# Mutating a nanobody against a Roadblock/LAMTOR2 domain protein

The target is a Roadblock/LAMTOR2 domain-containing protein from Rhodothermales, or possibly one domain of it.

Target sequence: MSTIESINSVLKNLANAIPGQIDGTVIASTDGFVISDTLTGEEAEEVAAMVATTMGVSKRMSLTLTAGDVEETSIKGENRSVFMYRVGGEGVLAVIAAGDANVGMINLRARSAADKIKAYLADPSTASA

Starting nanobody, numbered sequentially along the chain: QVQLVESGGGLVQAGGSLRLSCAASGSNIAFYLSGWYRQAPGKQRELVAAIDSYGRKDYADSVKGRFTLSRDNAKNTVYLQMNSLKPEDTAVYYCNVELDEDYWGQGTQVTVSS

Co-folded model of the target and the binder:
């Protein structure tokens, strides 16, 4: 299995891990390019760019306020939430969730997914089956 | 191959307690996210409790304060202590471990009578 196929599998598994609570997932580079996604109806390239920008601003805020490097950030909207997780030095995982989703459970499954994706991006040879 | 064997289900009166066990073989669950799901007849399967490889835990809102998840790495076993049981907790409970994909046990029936 290629590195991209392995990452796609991680995203699909995450999207299905909590029935009824996850609407879509995206892994983007910190430069705003799509690495992989499970989005339907949204333009993945636009979402990836917005996610990367949000994390970049969050990183600057966190460093300026002496909170350290950013790990996670989220947006709670009226209808949906967006949870974003740093993936190593090069990536951002975003989870688009229903407004009533269980935040703690999303965090547990998403952090596990982020750790797997970090490993695949760091060493493509370990991404093989 | 990974195998998960649940035990500890049964019939209990409301307000009572049960302890579910999930013994794993074929993989060391200390390295993976594991936990419990449940499914009542005609309903969607629900994530009840989970613990990751770092020991971080969370629970469904409906069970917080009543259920406690723990893991015994030496026995390769995860436990769900269910206290103050309600009729609404009646379901088949499934152990789950997330490796490269999700693995499931056979399920154990929990029935809470009023």
């Amino acid at each position: 299995m290629s590195t991209i196929e392995s990452i796609n599998s991680v995203l699909k598994n995450l999207a299905n891990a909590i029935p009824g609570q996850i609407d879509g997932t995206v892994i983007a580079s910190t430069d705003g390019f799509v690495i992989s996604d499970t989005l339907t109806g949204e333009e993945a390239e636009e979402v990836a760019a917005m996610v990367a920008t949000t994390m970049g601003v969050s990183k600057r805020m966190s460093l300026t306020l002496t909170a350290g490097d950013v790990e996670e950030t989220s947006i709670k909207g009226e209808n949906r939430s967006v949870f974003m997780y740093r993936v190593g030095g090069e990536g951002v995982l975003a989870v688009i969730a229903a407004g009533d989703a269980n935040v703690g459970m999303i965090n547990l499954r998403a952090r596990s997914a982020a750790d797997k994706i970090k490993a695949y991006l760091a060493d493509p040879s370990t991404a093989s089956a | 191959q990974v195998q998960l064997v649940e035990s500890g289900g049964g019939l209990v009166q409301a307000g009572g307690s049960l302890r579910l066990s999930c013994a794993a073989s074929g993989s060391n669950i200390a390295f993976y996210l594991s936990g419990w799901y449940r499914q009542a007849p005609g309903k969607q399967r629900e994530l009840v409790a989970a613990i990751d490889s770092y020991g971080r835990k969370d629970y469904a809102d409906s069970v917080k304060g009543r259920f406690t998840l723990s893991r015994d790495n030496a026995k390769n076993t995860v436990y769900l202590q269910m206290n103050s049981l309600k009729p609404e907790d009646t379901a088949v409970y499934y152990c789950n471990v997330e490796l490269d994909e999700d693995y499931w046990g056979q399920g154990t029936q929990v029935t809470v009578s009023s």

All structures and all gains or losses in binding described here are computed predictions that have not been checked by experiment.

## Step 1: A30→R + L33→I

With A30→R + L33→I, both in CDR1, the nanobody is expected to be a much weaker binder. In the starting design, L33 rests against target L108 and R109, while A30 has no lasting contact. The mutant cannot be placed reliably on the target, so there are no new contacts to show which mutation is at fault. The starting design remains the parent sequence.

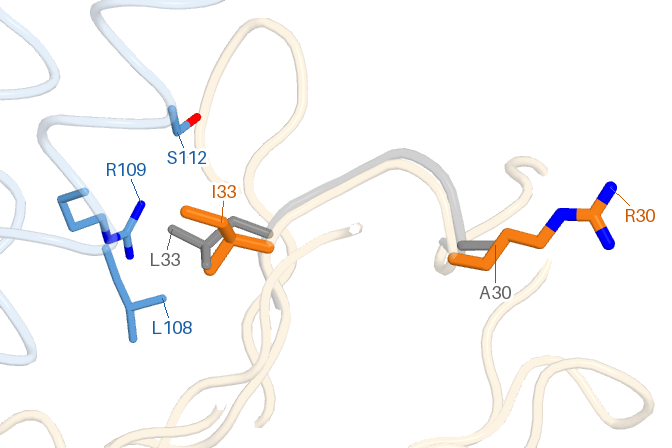
A30→R + L33→I near target L108, R109 and S112, with old side chains in gray, new ones in orange and target residues in blue. In every panel, a dashed line is a polar contact in that particular model; only those that persist from model to model count as bonds in the text.

## Step 2: D52→G + Y59→R + L99→Y

D52→G + Y59→R + L99→Y is predicted to be very harmful and is dropped. In CDR2 of the parent sequence, D52 lies against target L108 and the backbone of Y59 hydrogen-bonds to target N102. In CDR3, the backbone of L99 bonds to target K116. Glycine would remove the side chain next to L108, but without a trustworthy model of the mutant complex, that explanation is a guess.

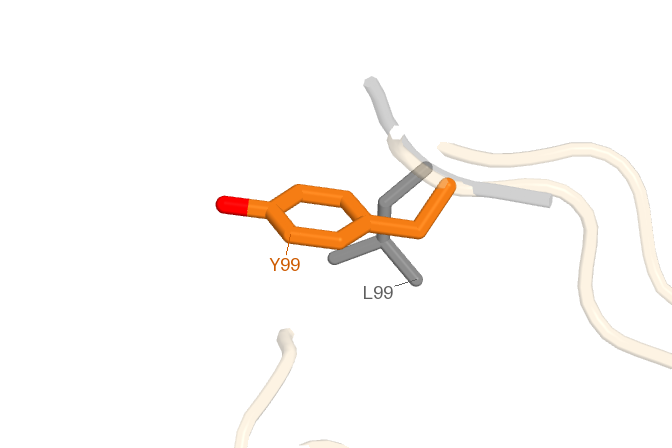
The site of L99→Y, with no target residue near enough to draw.

## Step 3: L33→I + E98→N

L33→I + E98→N is predicted to be harmless but brings no clear gain, so the parent sequence stays. I33 retains the packing against target L108 and R109 and adds S112. In CDR3, E98 forms salt bridges to target R109 and K116 and a hydrogen bond to S112. The shorter, neutral N98 still leans on R109 and hydrogen-bonds to target N13 and K116. The new interactions may roughly make up for the lost charge pairing.

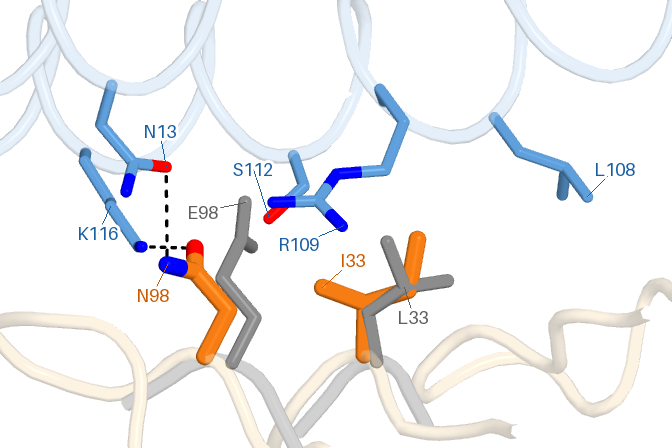
L33→I + E98→N with target N13, L108, R109, S112 and K116.

## Step 4: E98→N + D102→E

The E98→N + D102→E mutant is expected to be a stronger binder and becomes the parent sequence. N98 gives up the glutamate's salt bridges and hydrogen-bonds to target K116. E102, also in CDR3, preserves the salt bridge that D102 makes to target R109. Elsewhere, binder L33 loses contact with target L108.

Glutamate's extra methylene may let position 102 meet the arginine more comfortably once the acid at 98 is gone. Neither mutation is tested alone, however, so the gain belongs to the pair.

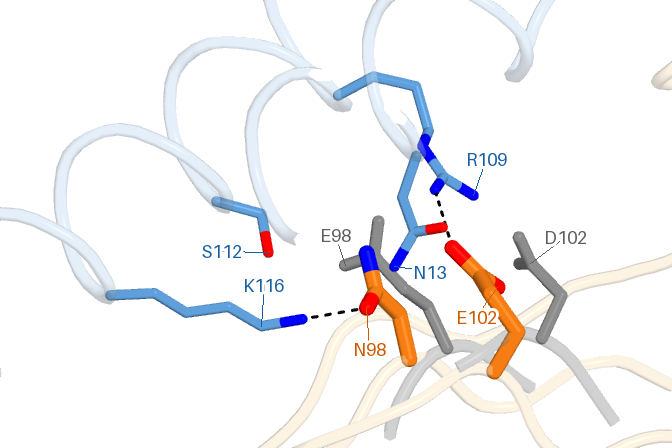
E98→N + D102→E beside target N13, R109, S112 and K116.

## Step 5: D58→A + L99→A

D58→A + L99→A is predicted to be helpful, and both alanines are carried forward. In CDR2, D58 sits against target G104 and M105, and A58 covers these residues and L108 too. This nonpolar stretch of helix offers a carboxylate little in return for shedding water, so a methyl group plausibly suits it better. A99 keeps the hydrogen bond to target K116, which comes from the backbone and does not need leucine. Either mutation could contribute.

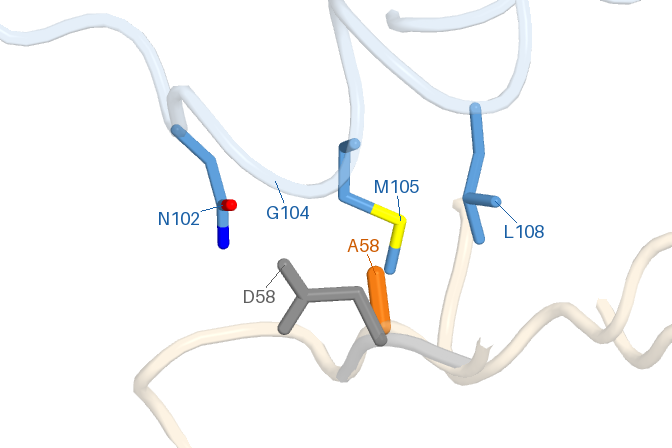
D58→A facing target N102, G104, M105 and L108.

## Step 6: D52→V + A58→F + Y59→M

A much weaker binder is expected from D52→V + A58→F + Y59→M, and the set is discarded. These CDR2 positions normally meet target L108, the G104/M105/L108 patch and N102, respectively. No dependable binding mode emerges for the mutant. A phenyl ring may be too large for the space that alanine fills, although the other mutations could equally be responsible.

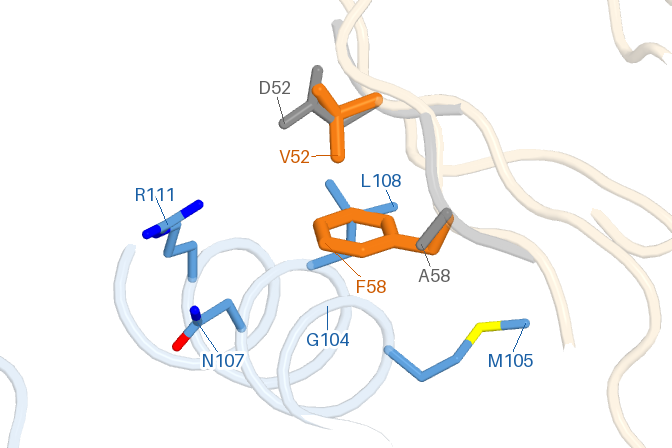
D52→V + A58→F overlaid on the parent sequence's pose, with target G104, M105, N107, L108 and R111.

## Step 7: K57→I + D100→E

K57→I + D100→E is predicted to be harmful and is not kept. CDR2 position 57 only grazes target L108, whether as lysine or isoleucine. In CDR3, D100 brushes target Y120, and E100 brushes both K116 and Y120. The clearer change is nearby, where binder E102 stops packing against target N13. That hints at a shift in CDR3, but the mutated residues' own contacts explain little.

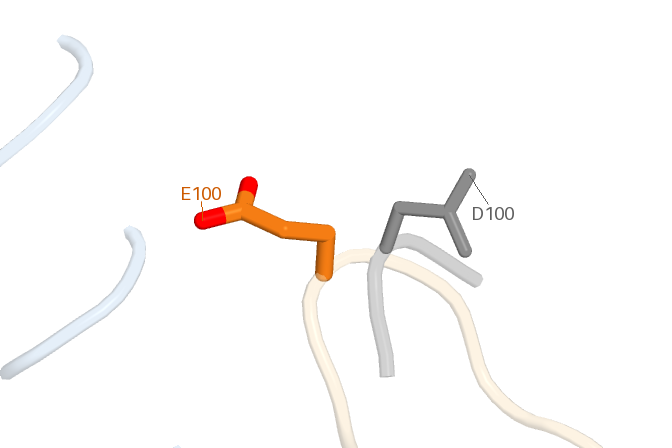
D100→E, with no target residue within drawing range.

## Step 8: L33→I + E101→G

With L33→I + E101→G, the design is expected to be a weaker binder, so the parent sequence stands. L33 currently lies against target R109 and S112, whereas I33 lies against L108 and R109. Position 101 in CDR3 has no persistent contact in either form. Glycine might loosen the loop, or the lost negative charge might matter near this basic helix, but the contacts do not settle it.

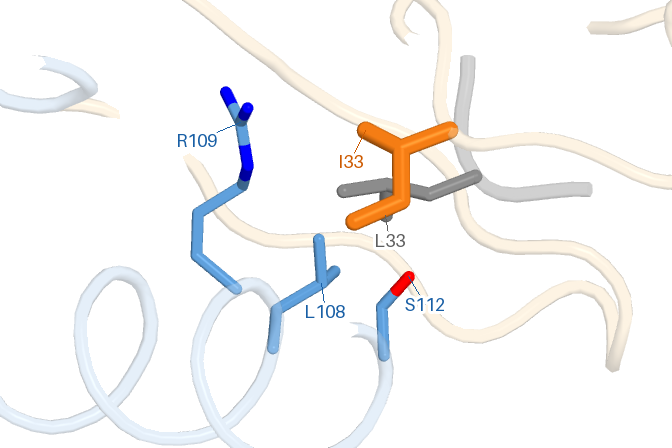
L33→I alongside target L108, R109 and S112.

## Step 9: I29→S + L33→I + K57→I

I29→S + L33→I + K57→I is predicted to be helpful and gives the new parent sequence. I33 spans target L108, R109 and S112, adding L108 to what leucine reaches. Position 29 in CDR1 stays off the interface, and position 57 still only skims L108.

Other residues adjust. Binder Y32 settles against target D115 and K116, and N98 gains a hydrogen bond to target N13, while E102 loses its packing on N13 and its salt bridge to target R109. CDR1 may now sit better along the helix. Since L33→I and K57→I have each appeared in weaker-ranked designs, the benefit could come from I29→S or from the combination.

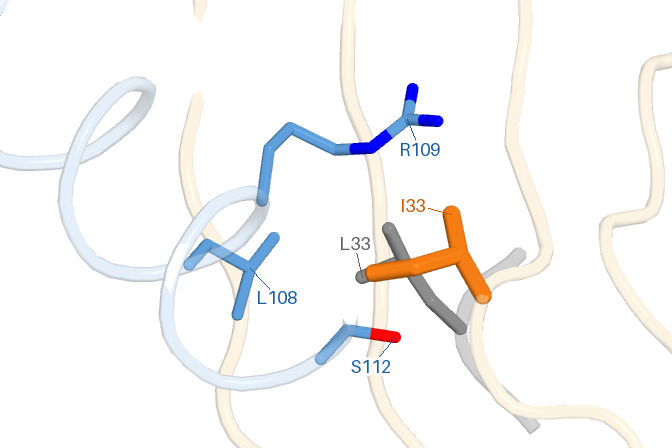
L33→I and the target's L108, R109 and S112.

## Step 10: S29→I + D100→E

The S29→I + D100→E variant is expected to be a weaker binder and is set aside. Residue 29 again makes no stable contact, and E100 loses the aspartate's faint touch on target K116 and Y120. Binder Y32 comes away from target D115 and K116, and framework L47 from target R109. The Y32 packing thus arrives with S29 and leaves with it, suggesting an indirect effect on CDR1. However, D100→E is also part of the predicted loss in step 7.

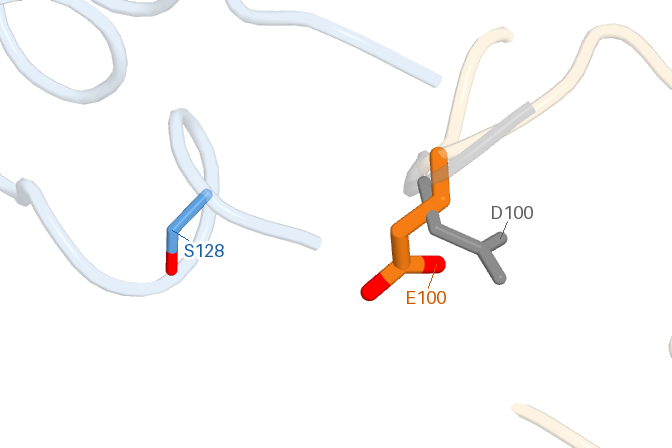
D100→E shown with target S128.

## Step 11: I33→L + I51→A + Y54→S

I33→L + I51→A + Y54→S is predicted to be harmful, leaving the parent sequence unchanged. L33 reaches the same target residues as I33. In CDR2, position 51 remains marginal to target L108, and S54 loses the tyrosine's light contact with target D115. Binder E102 regains its salt bridge to target R109, but both N98 and E102 lose their hydrogen bonds to target N13. Those bonds may matter, and trimming the usually buried I51 could also leave CDR2 less well supported.

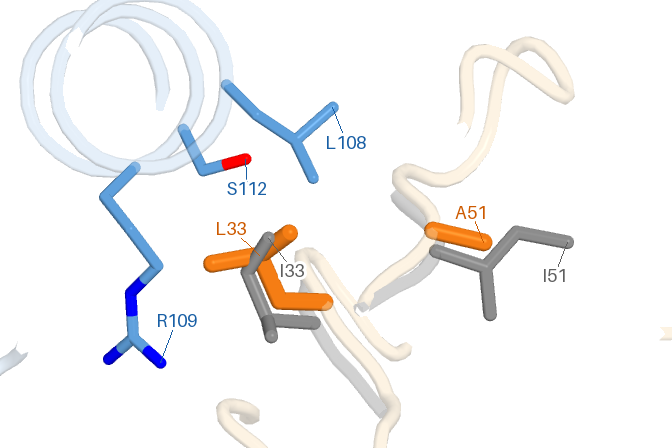
I33→L + I51→A near target L108, R109 and S112.

## Step 12: A50→F + A58→Y

A50→F + A58→Y is expected to make a far weaker binder and is rejected. In the parent sequence, A50 of CDR2 just reaches target L108, and A58 fits against G104, M105 and L108. The mutant yields no convincing complex. The likely reason is crowding, since aromatic rings in place of these methyl groups could hold the nanobody off the helix.

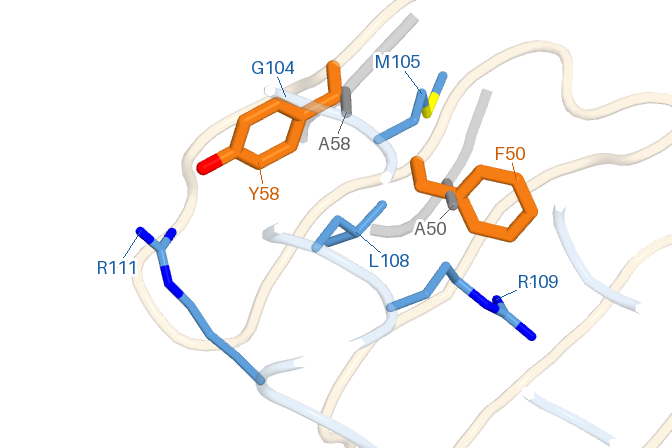
A50→F + A58→Y with target G104, M105, L108, R109 and R111.

## Step 13: D52→A + Y54→D + A58→F

D52→A + Y54→D + A58→F is predicted to be severely harmful and is not adopted. A52 keeps only a trace of the contact with target L108, and D54 no longer reaches target D115. F58 meets the same target residues as alanine, but its neighbor Y59 loses the backbone bond to target N102. Framework Y37 and L47 also lose their packing on target A17 and R109, respectively.

New contacts from binder Y32 and N98 to target S112, and a restored salt bridge from E102 to R109, do not compensate. The pattern fits a ring wedging the surfaces apart, though A58→F is not isolated here.

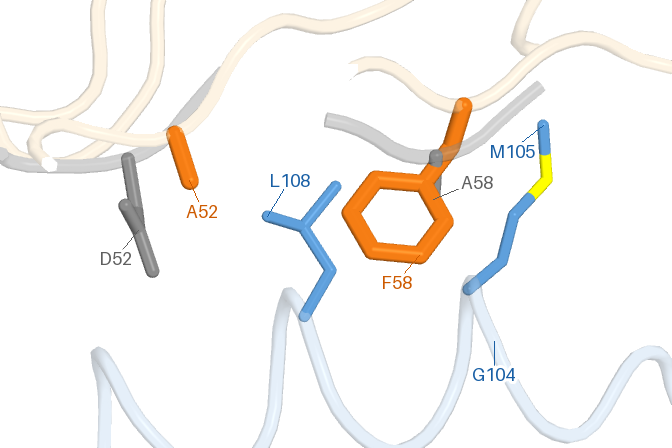
D52→A + A58→F beside target G104, M105 and L108.

## Step 14: I33→F + I57→K

A weaker binder is expected from I33→F + I57→K, so both isoleucines stay. F33 contacts target L108 and R109 but, despite its size, loses S112. K57 is as peripheral as I57, and the backbone of binder D100 gains a hydrogen bond to target K116. A flat ring may follow this helical surface less well than a branched aliphatic side chain. The restored positive charge could also be unwelcome near a basic face.

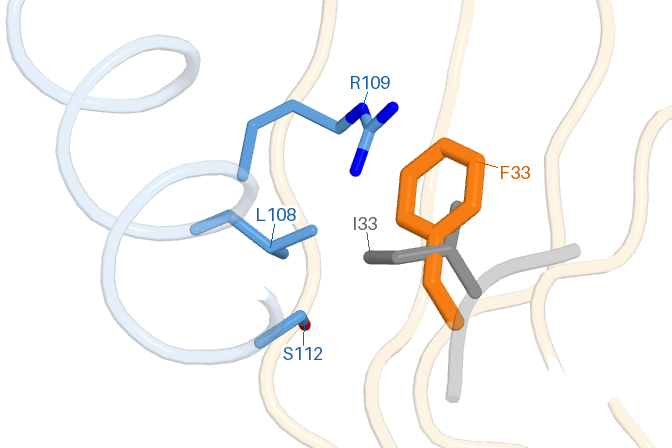
I33→F against target L108, R109 and S112.

## Step 15: I51→L + A58→T

I51→L + A58→T is predicted to be strongly harmful and is discarded. I51 hardly meets target L108, whereas A58 sits directly on the G104/M105/L108 patch. The mutant has no reliable bound arrangement to inspect. Even threonine's branched, polar side chain may fit poorly at 58, or leucine may disturb the packing beneath CDR2.

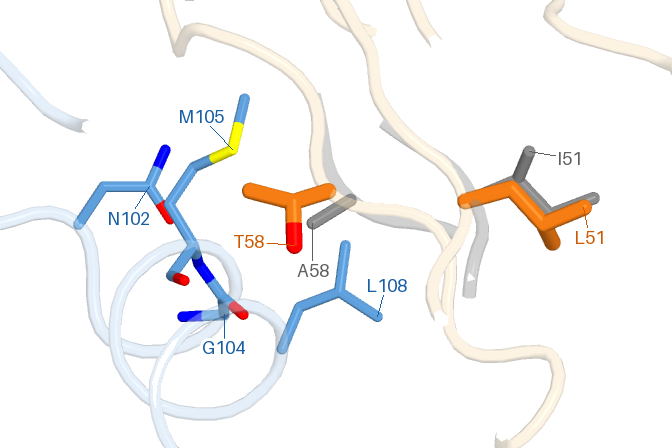
I51→L + A58→T superimposed on the parent sequence's pose, with target N102, G104, M105 and L108.

## Step 16: Y59→M + N98→I

The Y59→M + N98→I mutant is expected to be a weaker binder and is dropped. M59 preserves the backbone hydrogen bond to target N102. Isoleucine cannot replace the asparagine's hydrogen bonds to target N13 and K116, and it lies only loosely against those residues and R109. Leaving these polar groups without a partner is the simplest explanation, though losing the tyrosine may also carry a cost.

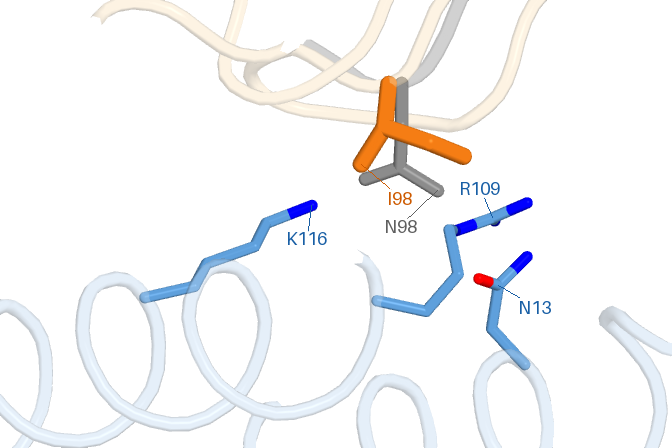
N98→I among target N13, R109 and K116.

## Step 17: Y32→L + Y59→I

Y32→L + Y59→I is predicted to be harmful, and the parent sequence is retained. Y32 lies across target D115 and K116, while L32 contacts S112 and K116. I59 keeps the backbone bond to target N102.

Binder A50, N96 and N98 gain contacts with target L108, R109 and S112, respectively. Meanwhile, L47 leaves R109, and N98 and E102 lose their hydrogen bonds to target N13. The same bonds disappear in step 11, which supports a role for N13 without proving it.

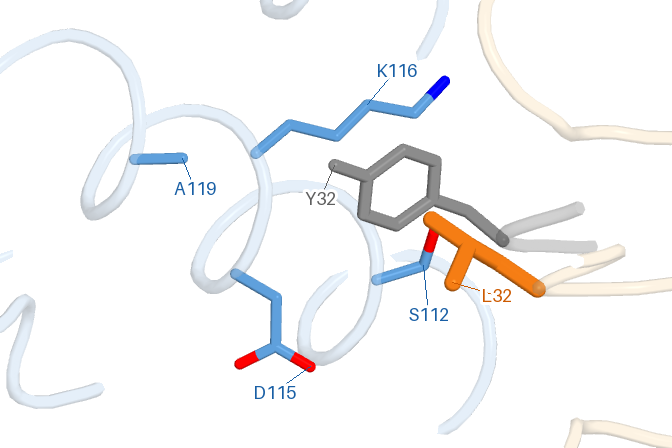
Y32→L next to target S112, D115, K116 and A119.

## Step 18: I57→F + Y59→E + N98→R

I57→F + Y59→E + N98→R is predicted to be harmless, with no real advantage, and is not carried forward. F57 remains at the fringe of target L108, and E59 holds the backbone bond to target N102. R98 trades the hydrogen bonds to target N13 and K116 for one to S9, while resting against N13.

Binder R56 gains a salt bridge to target D115, D52 gains a hydrogen bond to target S112, and Y32 shifts from D115 to S112. In the framework, Y37 loses its bond to target R109 and Q44 leaves target P19. These gains and losses appear to cancel.

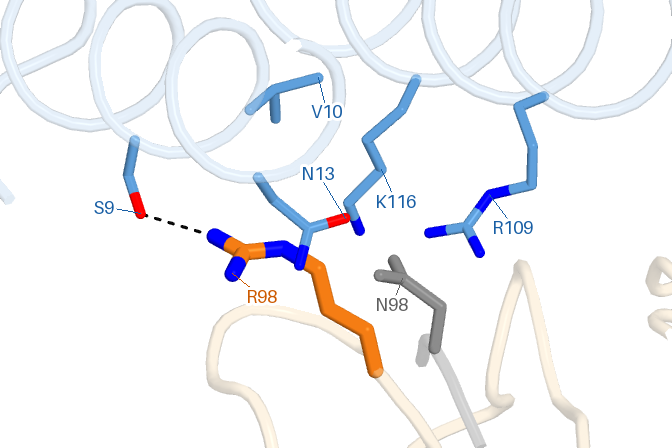
N98→R with target S9, V10, N13, R109 and K116.

## The final design

The best design is the parent sequence from step 9, which carries I29→S + L33→I + K57→I + D58→A + E98→N + L99→A + D102→E. It is expected to be a much stronger binder than the starting nanobody, and its interface is modelled with confidence.

Final sequence: QVQLVESGGGLVQAGGSLRLSCAASGSNSAFYISGWYRQAPGKQRELVAAIDSYGRIAYADSVKGRFTLSRDNAKNTVYLQMNSLKPEDTAVYYCNVNADEEYWGQGTQVTVSS

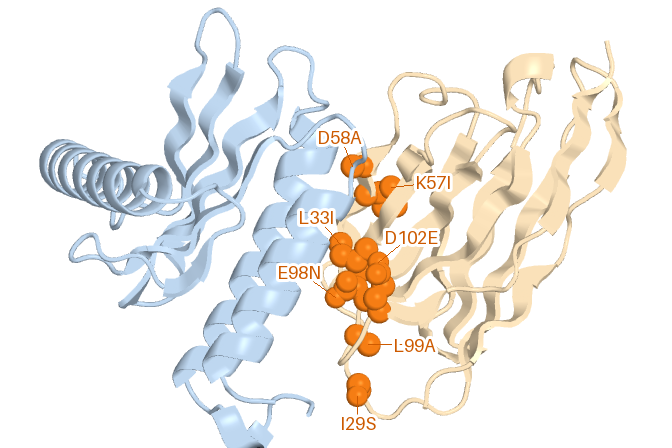
The whole final complex, with the target in pale blue, the binder in pale orange and side chains that differ from the start as orange spheres.

## What this target wants from a binder

The predictions favor a close fit along the target helix from G104 to K116. At its nonpolar end, they favor alanine at binder position 58, with L47 on target M105 and R109, and D52 on L108. Further along, they favor an aliphatic residue at binder position 33, isoleucine in the best design, and tyrosine at 32 against target D115 and K116.

Around target N13 and K116, the preference is for hydrogen bonding, supplied by binder N98 and E102. Arginine at 98 is tolerated in one combination, and the starting salt bridges appear dispensable. Framework Y37 bonds to target R109 and the backbone of A17, while Q44 rests on target P19. Binder positions 59 and 99 reach target N102 and K116 through their backbones, so their placement probably matters more than their side chains.

The predictions argue most strongly against designs with aromatic or branched residues at 58, a ring at 50, or a replacement for D52. They also disfavor designs with isoleucine at 98, phenylalanine at 33, glutamate at 100 or a substitute for I51. Each of these is seen only alongside other mutations, so the patterns that recur, especially at 52 and 58, deserve the most weight.